Designing a minibinder against a bacterial SDR family oxidoreductase

A protein surface that combines an exposed β-strand edge with a neighbouring helix poses two chemical problems at once. The strand offers backbone groups that need hydrogen-bond partners, while the side chains around it, some nonpolar and some charged, need neighbours of matching shape and character. Such a site is found on our target, a bacterial NAD(P)-dependent oxidoreductase of the SDR family. All structures and changes in binding described here are computed, not measured.

Target sequence: MTDFQGRTILVTGGSGGIGGATVRHLRAVNADVIAAGRSREALDAIAKETGCRTVVFDLASEEEIRTALQDVDLWGVVNCGGFGGE

Starting binder, 85 residues: PEPILTEEKRERILEVLRKTKGYRVELSKSGDYYVLVSDDGNELGIRIEIDPKGRLAITLGEVKPIKDPEEVVDVFFKAIEEVLQ

Computed backbone of the complex, before any changes:
Amino acid sequence: MTDFQGRTILVTGGSGGIGGATVRHLRAVNADVIAAGRSREALDAIAKETGCRTVVFDLASEEEIRTALQDVDLWGVVNCGGFGGE
Amino acid sequence: PEPILTEEKRERILEVLRKTKGYRVELSKSGDYYVLVSDDGNELGIRIEIDPKGRLAITLGEVKPIKDPEEVVDVFFKAIEEVLQ
Repeated sequence: MTDFQGRTILVTGGSGGIGGATVRHLRAVNADVIAAGRSREALDAIAKETGCRTVVFDLASEEEIRTALQDVDLWGVVNCGGFGGE
Repeated sequence: PEPILTEEKRERILEVLRKTKGYRVELSKSGDYYVLVSDDGNELGIRIEIDPKGRLAITLGEVKPIKDPEEVVDVFFKAIEEVLQ
């Protein structure tokens, strides 16, 4: 039993290679994953595969993410956008 | 209440990664993050943050295109799971 089970974790960049691998791993250990990214198609695919929740955001506003998640009690955040990005 | 990831736990995670067969941990040239490097040449940039709100806070990134992201990501999260259990 891992400490991730039932924990709500936001994964940004969740539609990319690292992000997708992160979502798949965390869903396999039963974390409650919210995958966030720009591509509805890619997020829909990972959600269909894993059962994660998704948030599509426009890079124009960090406030879209904050508003979408304002009532969510996040246990963890994994940013998969790299070190020069978000 | 204590943060999920403390400085001590961060060091233990890095030590688990250093001891994983076929992998090593390097410090980036900038010193701002570590790089998990497989013998196959996969490189995963890692920063484990000590979050002011106590949440698990991690940044991952490609240093260069990764051939097998599933493998390196699994190795990384398994090290976290080992330390947190």

In the starting model, the binder's fourth strand pairs with the target backbone from W75 to G82, and its second helix lies against the target helix bearing A21, T22 and H25. Each design alters the parent sequence, meaning the best binder so far, and is compared with it. Changed residues always belong to the binder, and the partners they touch belong to the target.

The first design combines Y33→P, R47→E and V73→K. Loop residue Y33 and strand residue R47 rest on the target's F83, and helical V73 rests on A21 and T22. Following these changes, the complex shows greatly impaired predicted binding. Neither P33 nor E47 holds F83, and K73 reaches only A21. Stripping cover from an aromatic ring and putting a charge in a nonpolar contact could both be costly.

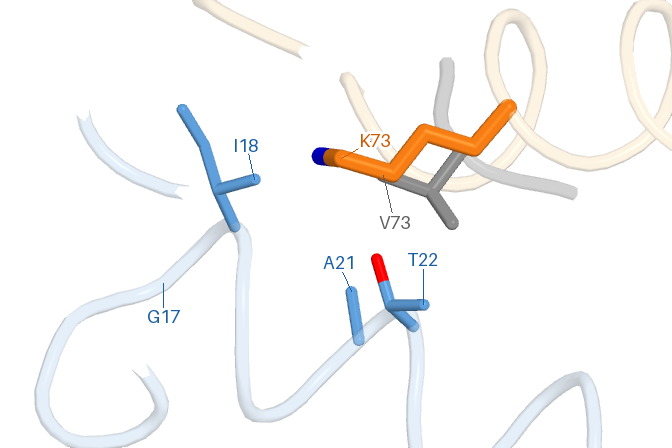
V73→K beside target G17, I18, A21 and T22, with the old side chain gray, the new one orange and target residues blue. Here and below, any dashes link polar atoms that lie close in one sampled model; the description keeps to bonds found in a majority of the models.

The next design alters the second helix with V73→F, D74→T and K78→R. V73 sits on A21 and T22, D74 hydrogen-bonds to H25, and K78 grazes H25. With these in place, the target is predicted to be engaged far worse than by the parent. F73 and T74 both touch H25, but the binder's F77 and I80 leave the target's F4. The bulky ring may prop the helix away from the surface.

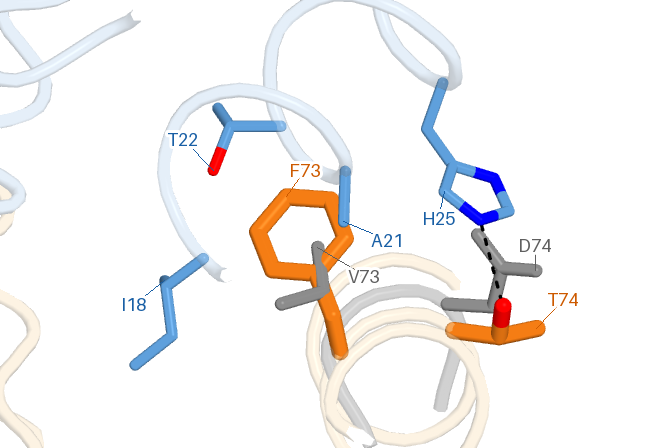
V73→F and D74→T near target I18, A21, T22 and H25.

Consider I4→V, G45→A and T59→E, where loop residue I4 touches W75 and, on the strands, G45 skims F83 and T59 lies against it. Together they tend to leave modelled binding alone. V4 and E59 keep the old contacts and A45 settles against F83, so the interface is much as before.

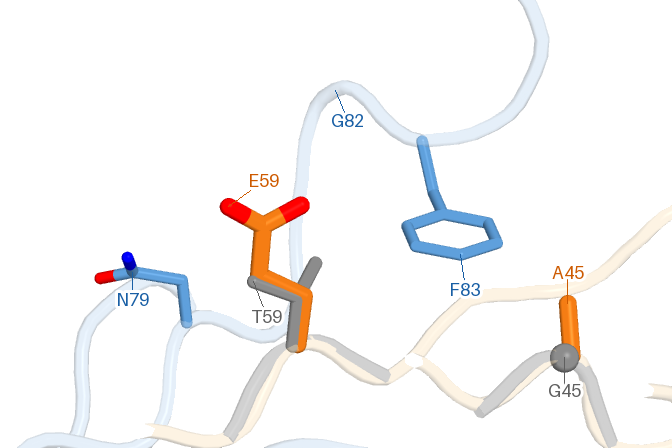
T59→E and G45→A near target N79, G82 and F83.

V73→R replaces only the valine on A21 and T22. Predicted affinity, with the parent as reference, decreases sharply. No reliable bound arrangement emerges, so new contacts cannot be described. A long, charged side chain probably cannot fit where the helices meet so closely.

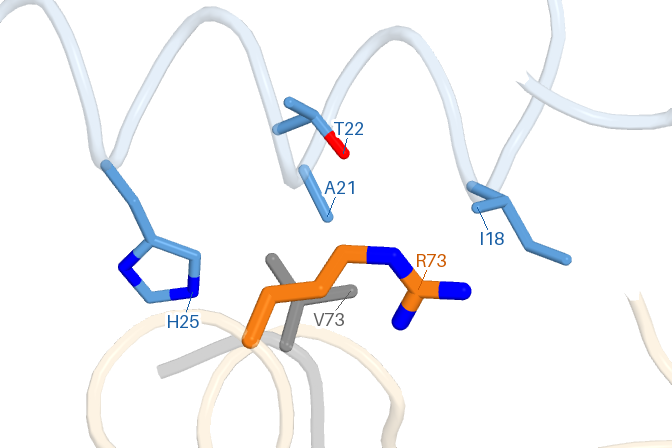
V73→R with target I18, A21, T22 and H25.

G54→V adds a side chain at a loop position that has no lasting contact with the target. Following this change, the complex shows improved predicted binding. V54 nestles against L74, W75 and G76, and the binder's R55 gives up L74 but gains a backbone hydrogen bond to W75. Valine probably covers nonpolar surface and steadies the start of the strand pairing. This design becomes the parent sequence.

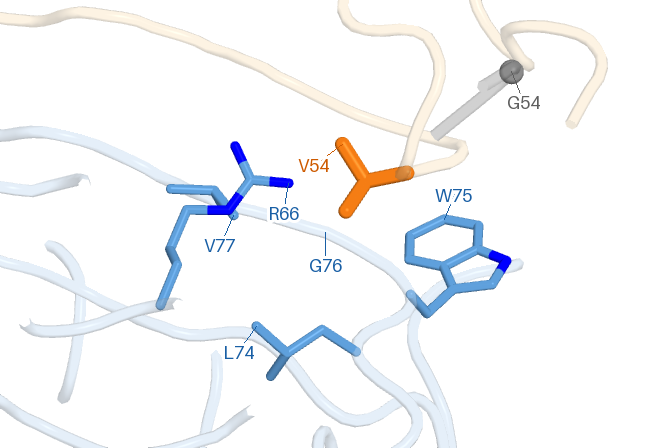
G54→V near target R66, L74, W75, G76 and V77, with the old binder laid onto the new pose.

K29→H replaces a loop lysine that touches E86 and forms a backbone hydrogen bond with it. With histidine in place, the target is engaged about as well in the model as by the parent. H29 makes no lasting contact, suggesting that this peripheral link contributes little.

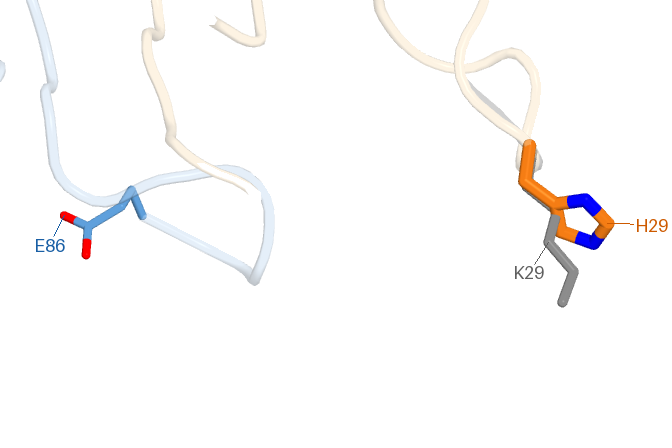
K29→H with target E86.

Now take K53→M, D74→E and L84→F. Loop residue K53 brushes R66 and L74, D74 bonds to H25, and L84, at the end of the helix, touches D3. The combination greatly worsens predicted binding. M53 remains marginal, E74 loses the hydrogen bond, and F84 lies on W75 instead of D3. The new ring may disturb packing around W75, although no single change can be blamed.

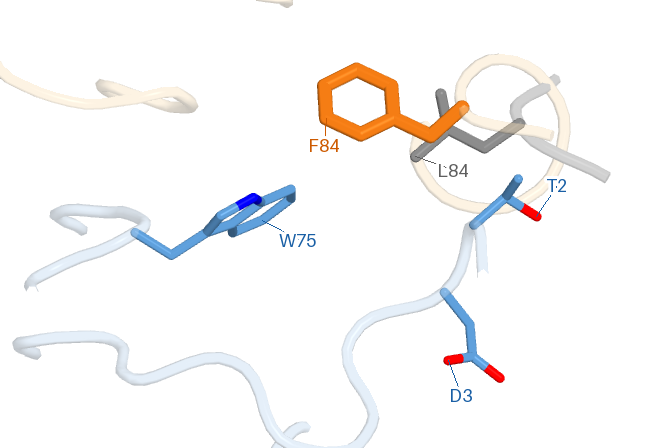
L84→F near target T2, D3 and W75.

I4→L reshapes the side chain touching D3 and W75. Computed affinity relative to the parent is maintained. L4 loses D3 but keeps W75, so, as with valine earlier, another aliphatic group seems sufficient.

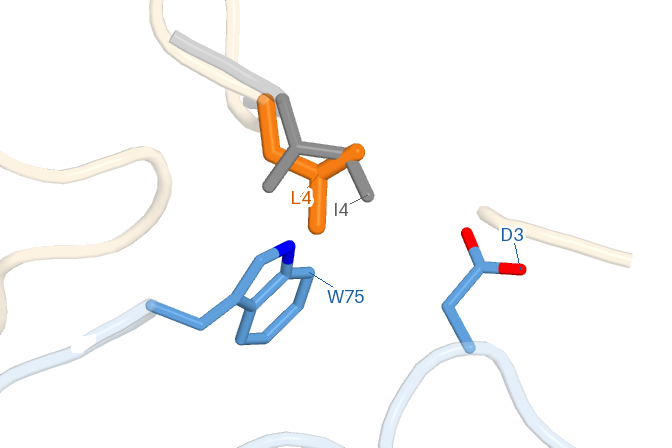
I4→L with target D3 and W75.

D74→Y replaces the aspartate that hydrogen-bonds to H25. Following this change, the complex shows essentially unchanged predicted binding. Tyrosine lies against the histidine instead. Either packing compensates or the bond matters little, which makes position 74 a less likely cause of the earlier losses.

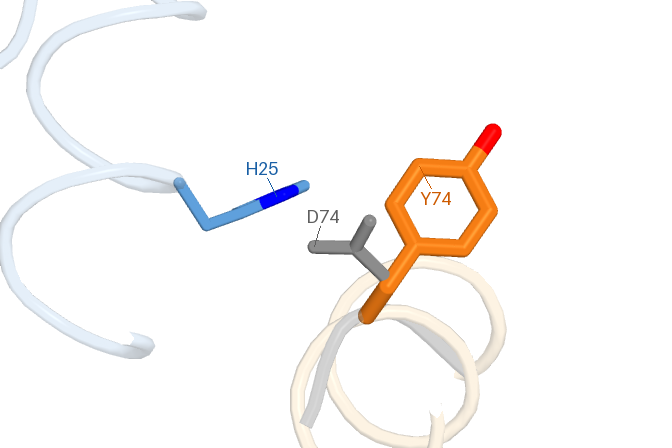
D74→Y with target H25.

Another design combines I46→F, V54→G and I66→S. Strand residue I46 grazes F83, V54 covers L74 through G76, and loop residue I66 touches I18. With these in place, the target is predicted to be engaged worse than by the parent. F46 adds little, G54 and S66 make no lasting contact, and the backbone bond from the binder's R55 to W75 disappears. This fits the benefit of valine at 54, though uncovering I18 may also count.

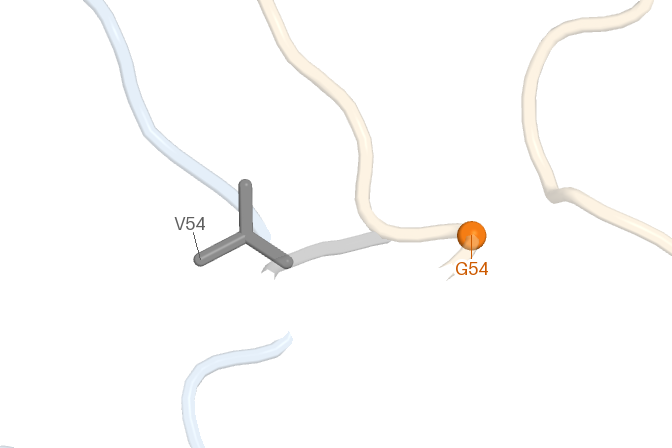
V54→G, with the old binder laid onto the new pose and no target residue close enough to be drawn.

Consider P3→L, V54→G and L56→K. Loop residue P3 has no steady partner, V54 covers L74 through G76, and strand residue L56 touches F4 and W75 while pairing with the backbone of W75 and V77. The set tends to worsen modelled binding severely. L3 gains packing and a backbone bond at W75, but G54 loses contact and K56 merely skims V77. Lysine among aromatic rings, with the valine also gone, probably unfastens this end of the strand.

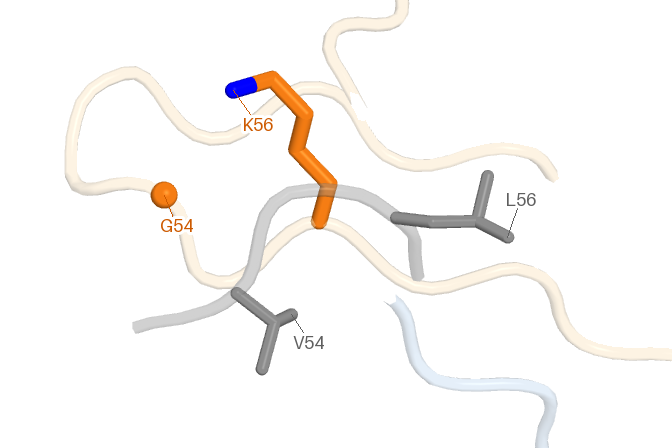
L56→K and V54→G, with the old binder laid onto the new pose and no target residue near enough to show.

I58→V shortens a strand residue that rests on V78 and pairs with V77 and N79. Predicted affinity decreases relative to the parent. V58 keeps all these partners, so the contacts do not explain the loss; the missing carbon may leave looser packing.

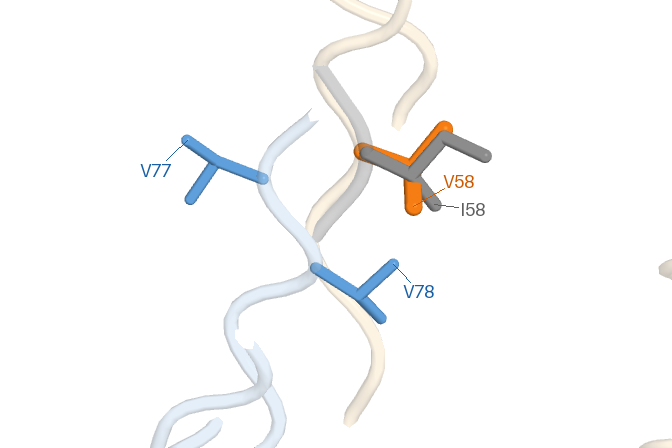
I58→V with target V77 and V78.

R55→Q alters the loop residue that lies on W75 and bonds to its backbone. Following this change, the complex shows impaired predicted binding. Q55 retains both interactions, although the binder's V54 slips off L74. Arginine's longer, charged side chain may suit the tryptophan ring better, but the contacts leave the cause uncertain.

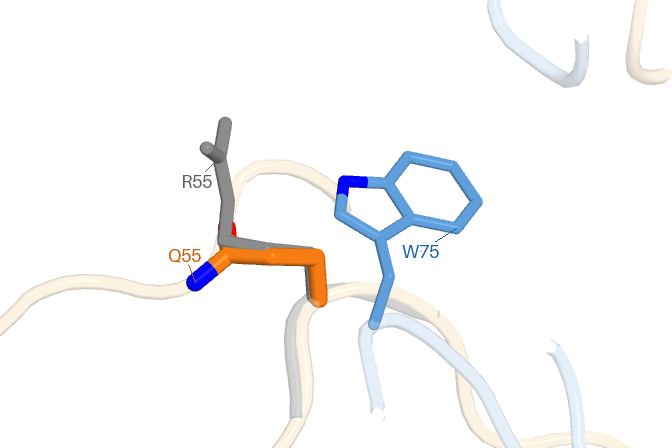
R55→Q with target W75.

P52→E, T59→R and E70→D come together. Loop residue P52 has no steady partner, T59 touches F83, and helical E70 touches A21 and R24, forming a salt bridge with the latter. With these in place, the target is predicted to be engaged better than by the parent. R59 forms a salt bridge with the target's E62, hydrogen-bonds to the G82 backbone and lies along G82 and F83. D70 keeps the R24 bridge, while E52 finds no partner. Arginine's reach and charge are the likeliest explanation, though that change is not isolated. All three pass into the new parent sequence.

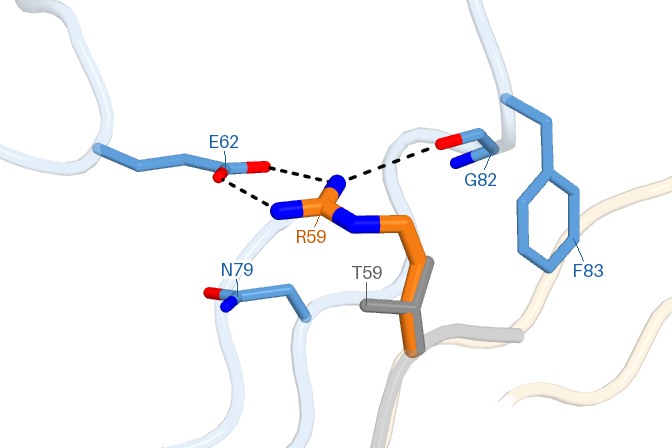
T59→R with target E62, N79, G82 and F83.

Next consider I4→P, at the loop position touching D3 and W75, which tends to worsen predicted binding. P4 holds neither residue, and the binder's L56 and F77 lose the target's F4. The binder's E2 gains polar links to R7 and W75, apparently without compensating. Unlike valine or leucine, proline constrains the backbone and may redirect the loop.

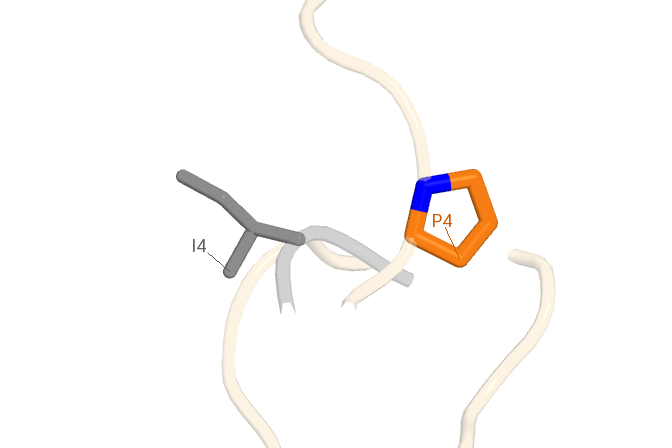
I4→P, with the old binder laid onto the new pose and no target residue within drawing range.

I46→Y, I66→L and V73→F replace residues that, respectively, graze F83, touch I18, and sit on I18, A21 and T22. Computed affinity falls steeply relative to the parent. Y46 remains marginal, L66 loses I18, and F73 extends to H25, while the binder's I4 leaves W75. Every design with a larger residue at 73 has fared much worse, suggesting limited room there.

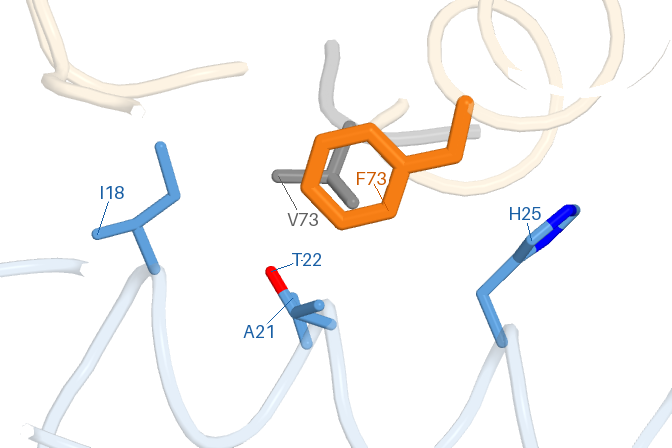
V73→F with target I18, A21, T22 and H25.

D32→E lengthens a loop residue whose negative charge lies near that of E86. Following this change, the complex shows about the same predicted binding. E32 has no lasting contact, so any repulsion relieved is probably weak, and the parent is kept.

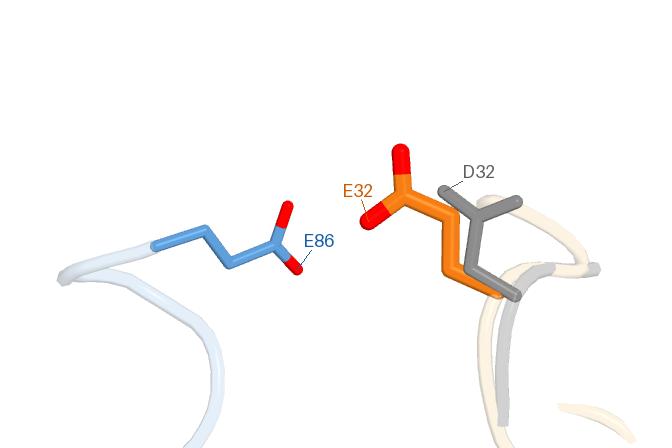
D32→E with target E86.

The best design therefore carries G54→V, P52→E, T59→R and E70→D. It is predicted to bind far better than the starting sequence, and its interface is modelled with confidence.

Final binder: PEPILTEEKRERILEVLRKTKGYRVELSKSGDYYVLVSDDGNELGIRIEIDEKVRLAIRLGEVKPIKDPDEVVDVFFKAIEEVLQ

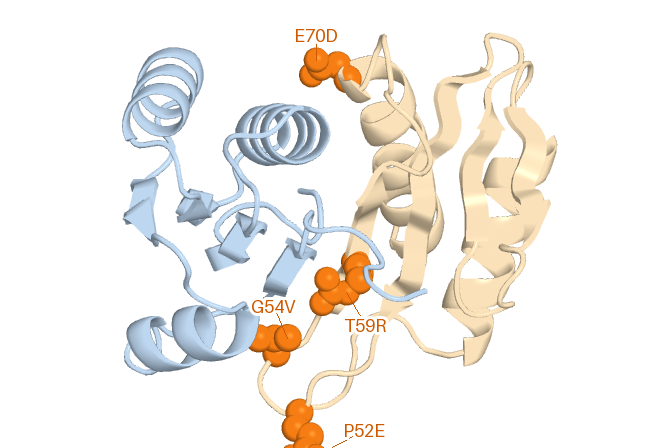
The whole final complex, with the target pale blue, the binder pale orange and side chains that differ from the start as orange spheres.

For this target, the predictions favor a binder strand paired with the backbone from W75 to G82, with nonpolar L56, I58 and L60 covering the target's F4, W75, V78 and I18. They favor valine at binder position 54, arginine at 55 and a flexible-backboned aliphatic residue at 4, all around W75. Arginine at 59, reaching the target's E62, also appears helpful. On the binder's helix, the preferred models keep a small nonpolar residue at 73, an acid at 70 facing R24, and F77 against the target's F4, T22, H25, L26 and V78. Binder positions 29, 32 and 74 seem more forgiving. The predictions disfavor bulk or charge at 73, proline at 4, glycine at 54, a shorter side chain at 58 and, less certainly, lysine at 56.